Biochemist: This site mixes oily side chains with charged ones, so a binder must cover the former without stranding the latter away from water. The target is a PIN domain-containing protein from Bacteria candidate phyla, and the binder is an antibody Fv, numbered sequentially along each chain.

Target: MRIIIDTSVLIRYFTRDDKVKAEKAKLLLETGKELVIPDAVFPEIEYVLIKTSKASRPEIVKAFKFLTSLHNVSLTKQAREAISIFEKSKLDMADCIIAAYSRKDSLASFDRELLAIKDINPFWQ

Starting design: VH: EVQLVQSGAEVKKPGESLKISCKGSGYTFTDYYIGWVRQMPGKGLEWMGIIDPDDSSARYSPSFQGQVTISADKSITTAYLQWSSLKASDTAMYYCARDRTISTNLYWGQGTLVTVSS VL: DIVMTQTPLSSPVTLGQPASISCRSSQSLLLLDTDTGLSWLQQRPGQPPRLLIYDVSKRASGVPDRFSGSGAGTDFTLKISRVEAEDVGVYYCMQGLQSPRTFGGGTKVEIK

Predicted starting complex, target first:
């Protein structure tokens, strides 16, 4: 059975601000057979960890890489690529996901930082 | 009770093939990973790779990629470690271990001694 | 890969005296506020490894309280408060933050 994991579960796991919920999240990550993390969860994790935990970018990267290493967790190909872009750039995670979706296509954007990502093909010149 | 029972000791010559086994019991076999660990004589422990026995997907540590094959048959709750052509340097004790995705709380098999000599 | 470095390689100890084993990781095992995935294993002569300590300091079932673990980040310690004859063997640390799991090189505890 597939279980969709939302942001709140992962925030409880990473921050342990509620010990009971943190233990439930840990148990789910350890024992769930088919866990799915939707793309939108990653920008939300970034935002919450910065806002509530004052997390640095290296700490957030480590948290994302931990999630990609879990054998029972599925992420989209684009989410995995976006995490790699996030590590190598100063872009927020939402922009990294956009960049990952545009790798083989043209990107229509007014954001100069996003357009400067390696191998981005701008739609407008 | 959780048990991992490994196949018996093997004495082989270089160039021969070998398949050793690890049978799990006392738990739901497909709910856990099985890892394989090498211990060369007088040396430490080396993680070789890990398999999800539910779908038989295996992942290898870089130094073991292409050197061994890890497989599983969930119908008989058994994992395998296999060589197509043994080398003398494969002489070692081999352990299987039951593993989880983020846990380091492992259960270990008793080990299988593999001796490869001319 | 995370490299785990143990010291000392050998720790000869008089019965009843303490032993202390260090483990250092090549990068921090800290993952925000989660439990740190650092374990200690004991391997008695001729036996498979056995879990002693998990999550840095939590004793596994059946492990005597003379074994204690501590540390954070990159530096971890296993202590045996009073070494007994049954404690002879090799001790390994293992990290569970990243795949592949990696072990320290081992520390042999022996009675002198």
């Amino acid at each position: 059975m597939r279980i969709i994991i939302d942001t709140s579960v992962l925030i409880r796991y990473f921050t342990r601000d509620d010990k009971v919920k943190a233990e439930k999240a840990k148990l789910l990550l350890e024992t769930g057979k088919e866990l799915v993390i939707p793309d939108a969860v990653f920008p939300e994790i970034e935002y919450v960890l910065i806002k509530t935990s004052k997390a640095s970018r290296p700490e957030i990267v480590k948290a994302f890489k931990f999630l990609t290493s879990l054998h029972n967790v599925s992420l989209t190909k684009q989410a995995r690529e976006a995490i790699s872009i996030f590590e190598k750039s100063k872009l927020d995670m939402a922009d990294c996901i956009i960049a990952a979706y545009s790798r083989k296509d043209s990107l229509a954007s007014f954001d100069r930082e996003l357009l400067a990502i390696k191998d981005i093909n701008p739609f407008w010149q | 009770e959780v048990q991992l029972v490994q196949s018996g000791a093997e004495v082989k010559k270089p160039g021969e093939s070998l398949k050793i086994s690890c049978k799990g019991s006392g738990y739901t076999f497909t709910d856990y990973y099985i890892g394989w660990v090498r211990q060369m004589p007088g040396k430490g422990l080396e993680w070789m790779g890990i398999i999800d026995p539910d779908d038989s997907s295996a992942r290898y540590s870089p130094s073991f990629q292409g050197q061994v094959t890890i497989s599983a048959d969930k119908s008989i709750t058994t994992a395998y470690l296999q060589w197509s052509s043994l080398k003398a340097s494969d002489t070692a004790m081999y352990y299987c271990a039951r593993d989880r995705t983020i846990s380091t709380n492992l259960y270990w098999g008793q080990g299988t001694l593999v001796t490869v000599s001319s | 890969d995370i490299v785990m470095t143990q010291t000392p390689l050998s720790s000869p100890v008089t019965l009843g005296q303490p032993a202390s084993i260090s483990c250092r990781s090549s990068q921090s095992l800290l993952l925000l506020d989660t439990d740190t995935g650092l374990s200690w294993l004991q391997q008695r002569p001729g036996q498979p490894p056995r879990l002693l300590i998990y999550d840095v300091s939590k004793r596994a079932s059946g492990v005597p309280d003379r074994f204690s673990g501590s540390g954070a980040g990159t530096d971890f310690t296993l202590k045996i408060s009073r070494v007994e004859a049954e404690d002879v063997g090799v001790y390994y640390c293992m990290q569970g933050l990243q795949s592949p799991r990696t072990f320290g090189g081992g520390t042999k505890v022996e009675i002198k």

Structural biologist: Every structure and outcome here comes from computation rather than measurement. Binder residues carry VH or VL; the others belong to the target.

Biochemist: VH N105, in CDR-H3, has no steady target contact. What is your verdict on VH N105D?

Structural biologist: Unfavourable; predicted binding drops sharply. No reliable pose emerges to explain it, though the added charge may disturb the loop.

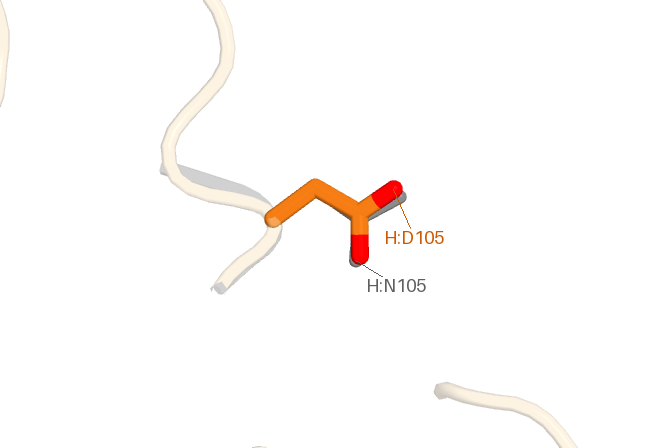
VH N105D, with no target residue near enough to draw; close-ups show old side chains in gray, new ones in orange and target residues in blue. Here and below, any dashes link polar atoms that lie close in one sampled model; the discussion ignores those that don't recur across predictions.

Biochemist: VH I50 rests against H71, VH S103 grazes E30, and VL L97 grazes K62, F66 and S69. What should I expect from VH I50V, VH S103M and VL L97W together?

Structural biologist: They are expected to diminish binding greatly. The complex is too uncertain to read, and no single substitution can be blamed.

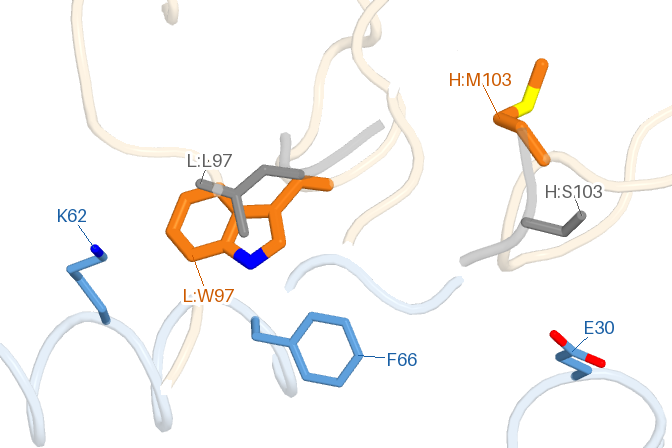
VL L97W and VH S103M with target E30, K62 and F66.

Biochemist: VL D33, in CDR-L1, touches T15 and makes a backbone-to-backbone hydrogen bond with F14. Is VL D33M harmful or helpful?

Structural biologist: Harmful, by the prediction, with no dependable pose. Methionine could make the same backbone bond, so the contacts leave this unexplained.

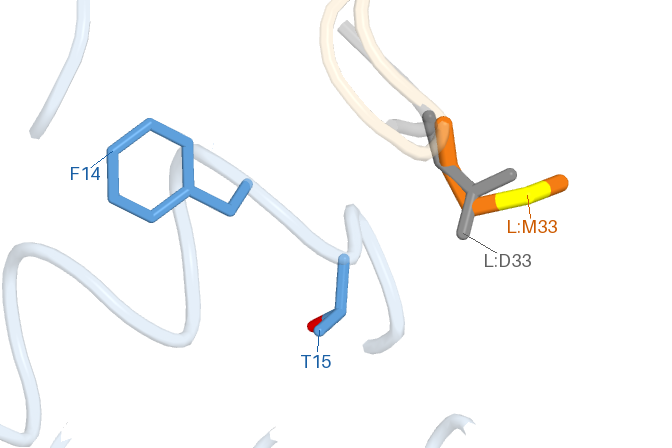
VL D33M with target F14 and T15.

Biochemist: VL T34 lies against Y13 and F14. Does VL T34K enhance binding?

Structural biologist: No, predicted binding is greatly diminished, and the placement is uncertain. A long, charged lysine probably fits beside those rings less well than compact threonine.

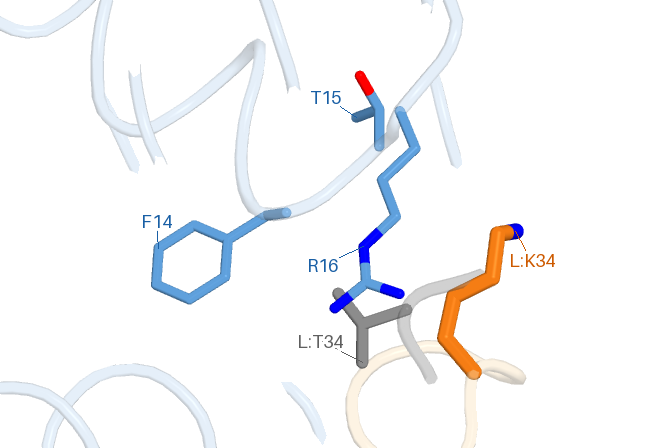
VL T34K with target F14, T15 and R16, the old binder overlaid on the new pose.

Biochemist: VL S28 hydrogen-bonds to K62 through its backbone. True or false: VL S28E binds less well than the best design so far?

Structural biologist: True, it is predicted to bind far less well. Glutamate near lysine suggests a salt bridge, but no trustworthy pose supports one. Serine may help shape the loop.

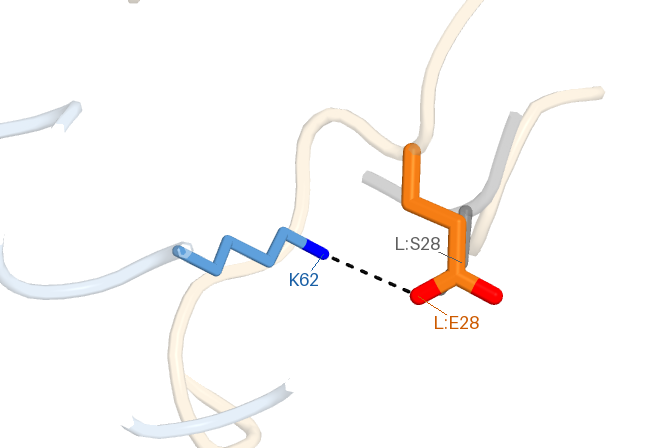
VL S28E with target K62.

Biochemist: VL L32 contacts F14 and L49. How do you judge VL L32Y?

Structural biologist: Unfavourable; computed binding goes down. Without a settled pose, I can only infer that tyrosine is too bulky for this nonpolar spot. The starting design remains the best so far.

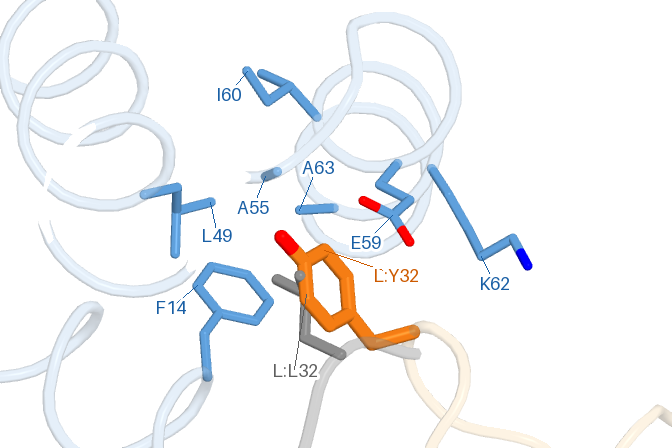
VL L32Y with target residues including F14, L49 and E59.

Biochemist: VH I102 contacts Y13, E30, F66 and L70, while VL Q98 and VL R101, in CDR-L3, lack steady target partners. What is the expected effect of VH I102L, VL Q98L and VL R101Y?

Structural biologist: They are expected to enhance binding, and all three carry forward. VH L102 keeps E30, F66 and L70. VL L98 meets K65 and F66, while VL Y101 touches H71 and hydrogen-bonds to the S69 backbone. Engaging two idle positions plausibly helps, although the credit cannot be divided.

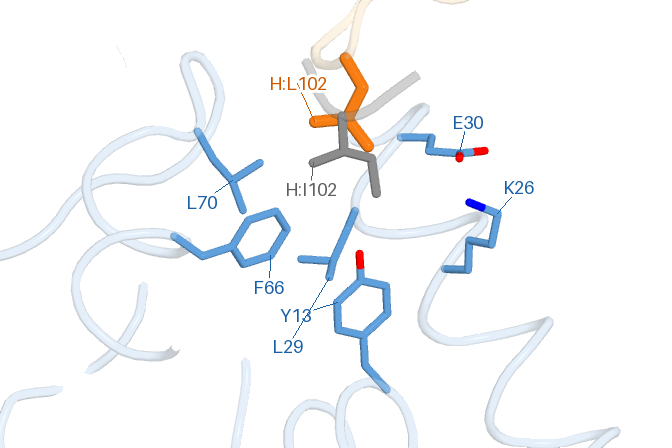
VH I102L with target Y13, K26, L29, E30, F66 and L70.

Biochemist: In that design, VH I50 touches H71, VL D35 brushes R16, and VL L98 contacts K65 and F66. Does combining VH I50E, VL D35S and VL L98T harm or help?

Structural biologist: It apparently harms predicted binding badly, leaving no credible pose. Making two hydrophobic contact residues polar may be costly, but so may removing the aspartate.

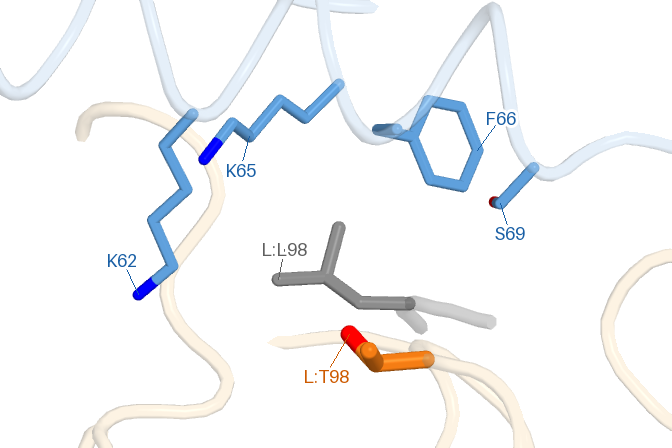
VL L98T with target K62, K65, F66 and S69.

Biochemist: VH D54 sits near the like-charged E34; VH I50 still meets H71, and VL D33 meets F14 and T15. Is binding enhanced by VH I50Y, VH D54Q and VL D33E?

Structural biologist: No, modelled binding is diminished. VH Y50 keeps H71, VL E33 adds R16, and VH Q54 has no steady partner. Target K33 gains a salt bridge to VH D31 but loses one to VH D52 and a hydrogen bond to VH T30. That rearrangement may outweigh any relief from repulsion.

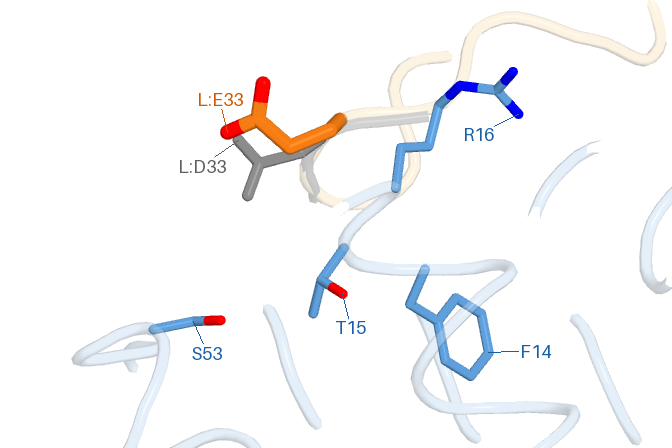
VL D33E with target F14, T15, R16 and S53.

Biochemist: VL G37, in CDR-L1, makes no steady target contact. True or false: VL G37F weakens binding?

Structural biologist: False; it is predicted to bind better, and carries forward. The new ring lies against F66, probably covering nonpolar surface that glycine cannot reach. This lone substitution comes out ahead despite two hydrogen bonds lost elsewhere.

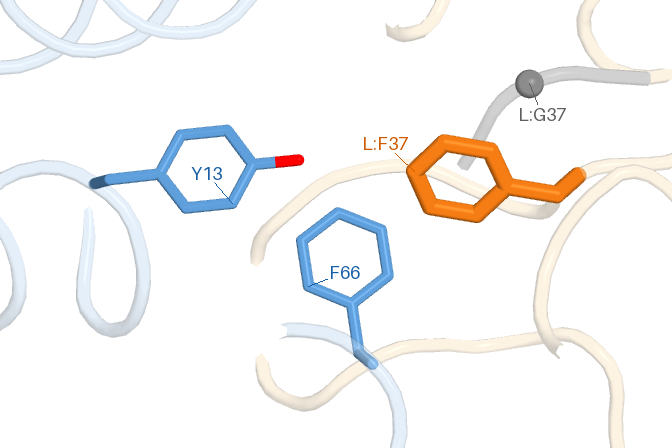
VL G37F with target Y13 and F66.

Biochemist: VH L102 now contacts Y13, E30 and F66; VL L31 contacts F14, K62, A63 and F66; VL D33 retains F14 and T15. Your verdict on VH L102Q, VL L31I and VL D33K?

Structural biologist: Unfavourable; predicted binding falls. VL I31 keeps the same partners and VL K33 adds R16, but VH Q102 touches only F66 and L70. Neighbouring VH T101 loses L29, L70 and its hydrogen bond to N72. I suspect the polar glutamine in an oily patch, though this mutant does not isolate it.

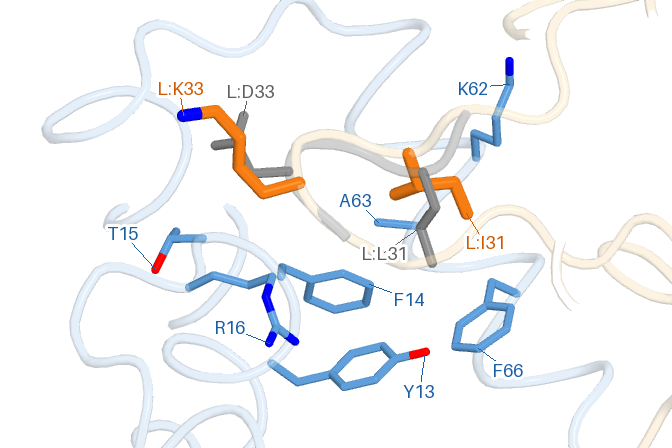
VL L31I and VL D33K with target residues including F14, R16 and F66.

Biochemist: VH Y33 touches H71 and N72, while the VL S28 backbone and VL L97 both engage K62. What effect is expected from VH Y33H, VL S28K and VL L97D?

Structural biologist: They are expected to diminish binding severely, and no clear pose remains. Lost packing or added positive charge near K62 could contribute.

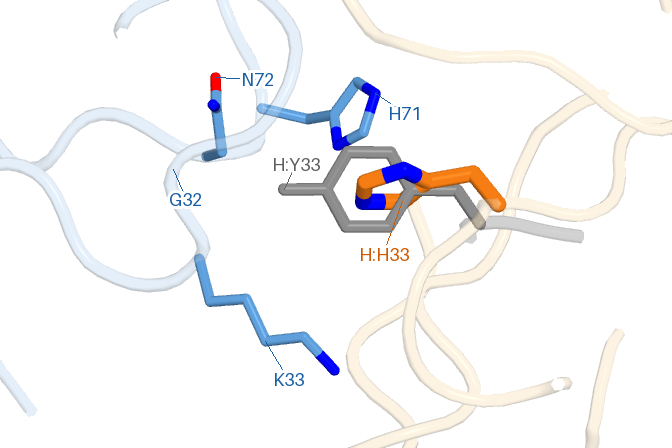
VH Y33H with target G32, K33, H71 and N72.

Biochemist: VL L32 still contacts F14 and L49, and VL D33 contacts F14 and T15. Is VL L32V with VL D33K harmful or helpful?

Structural biologist: Helpful, according to the prediction, and both are kept. VL V32 retains both partners; VL K33 keeps T15 and the F14 backbone bond, and adds S53. VL T34 gains hydrogen bonds to the Y13 and F14 backbones, while VL L30 and VL L31 release K62. Perhaps the smaller valine lets the loop settle toward F14, but either substitution could be responsible.

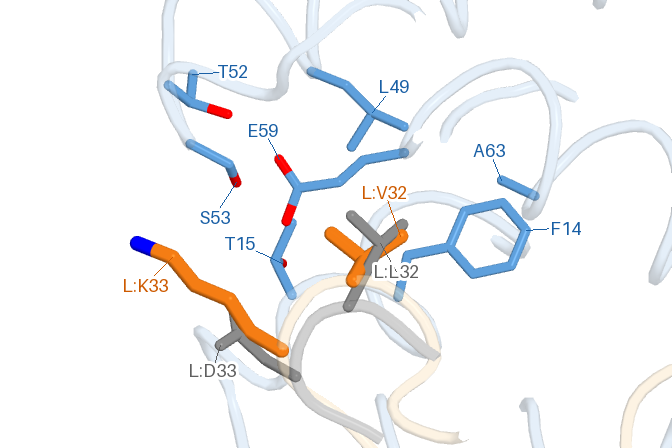
VL L32V and VL D33K with target residues including F14, T15, L49 and S53.

Biochemist: With VL V32 against F14 and L49, does VL V32W enhance binding?

Structural biologist: No, computed binding is much diminished. Tryptophan adds S53, A55 and E59, including a hydrogen bond to the E59 backbone. However, VL L31 loses Y13 and VL T34 loses its bond to the Y13 backbone. The large ring probably displaces the loop, which would fit the tyrosine result too.

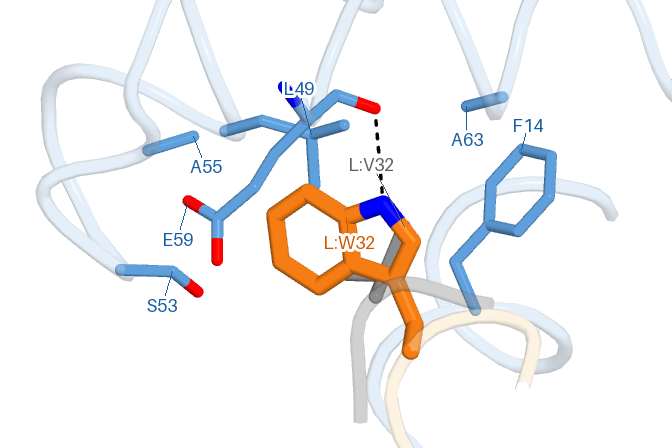
VL V32W with target F14, L49, S53, A55, E59 and A63.

Biochemist: VL L98 rests on K65 and F66. True or false: VL L98F binds less well than the best design so far?

Structural biologist: True, far less well in the prediction. Phenylalanine keeps both partners and adds K62, but VL D35 loses its salt bridge to R16 and VL S99 loses its packing against S69. Extra bulk may shift both light-chain loops.

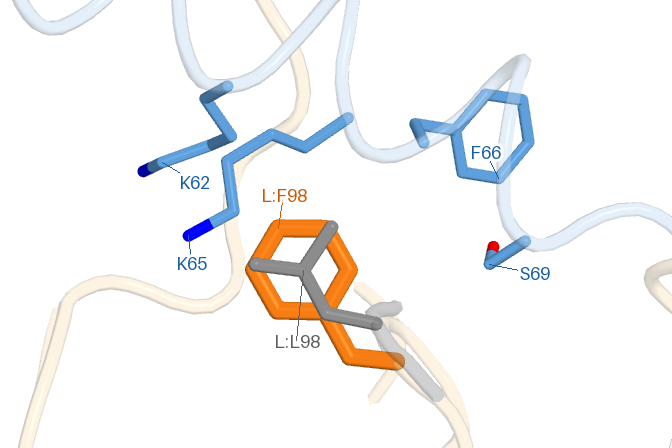
VL L98F with target K62, K65, F66 and S69.

Biochemist: Which design is best overall?

Structural biologist: The one carrying VH I102L, VL L32V, VL D33K, VL G37F, VL Q98L and VL R101Y. It is predicted to bind far better than the start, with a confidently modelled interface.

Final design: VH: EVQLVQSGAEVKKPGESLKISCKGSGYTFTDYYIGWVRQMPGKGLEWMGIIDPDDSSARYSPSFQGQVTISADKSITTAYLQWSSLKASDTAMYYCARDRTLSTNLYWGQGTLVTVSS VL: DIVMTQTPLSSPVTLGQPASISCRSSQSLLLVKTDTFLSWLQQRPGQPPRLLIYDVSKRASGVPDRFSGSGAGTDFTLKISRVEAEDVGVYYCMQGLLSPYTFGGGTKVEIK

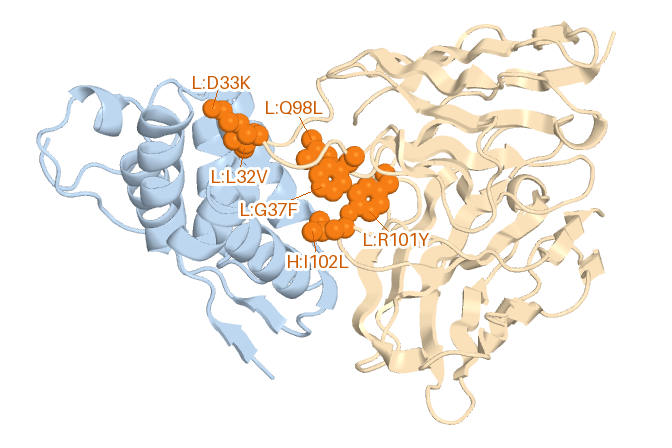
The final complex, with the target pale blue, the binder pale orange and side chains that differ from the start as orange spheres.

Biochemist: So what does this target want from a binder?

Structural biologist: The predictions favour hydrophobic cover for Y13, F14 and F66: leucines at VH 102, VL 31 and VL 98, compact valine at VL 32, and phenylalanine at VL 37. VH Y33 and VH I50 cover H71. The role of VL Y101 is less clear, since its contacts do not persist in the final model.

Around that core, they favour polar anchors. VL K33 and VL T34 hydrogen-bond to the F14 backbone, and the VL S28 backbone to K62. VL D35 forms salt bridges with R16 and K26, as VH D52 and VH D54 do with target K33.

They disfavour aromatic bulk at VL 32 and VL 98, methionine at VL 33, and the charges introduced by VH N105D, VL S28E and VL T34K. A ring appears useful where it fills unused space, but where an aliphatic side chain already fits, it can add contacts and still weaken predicted binding.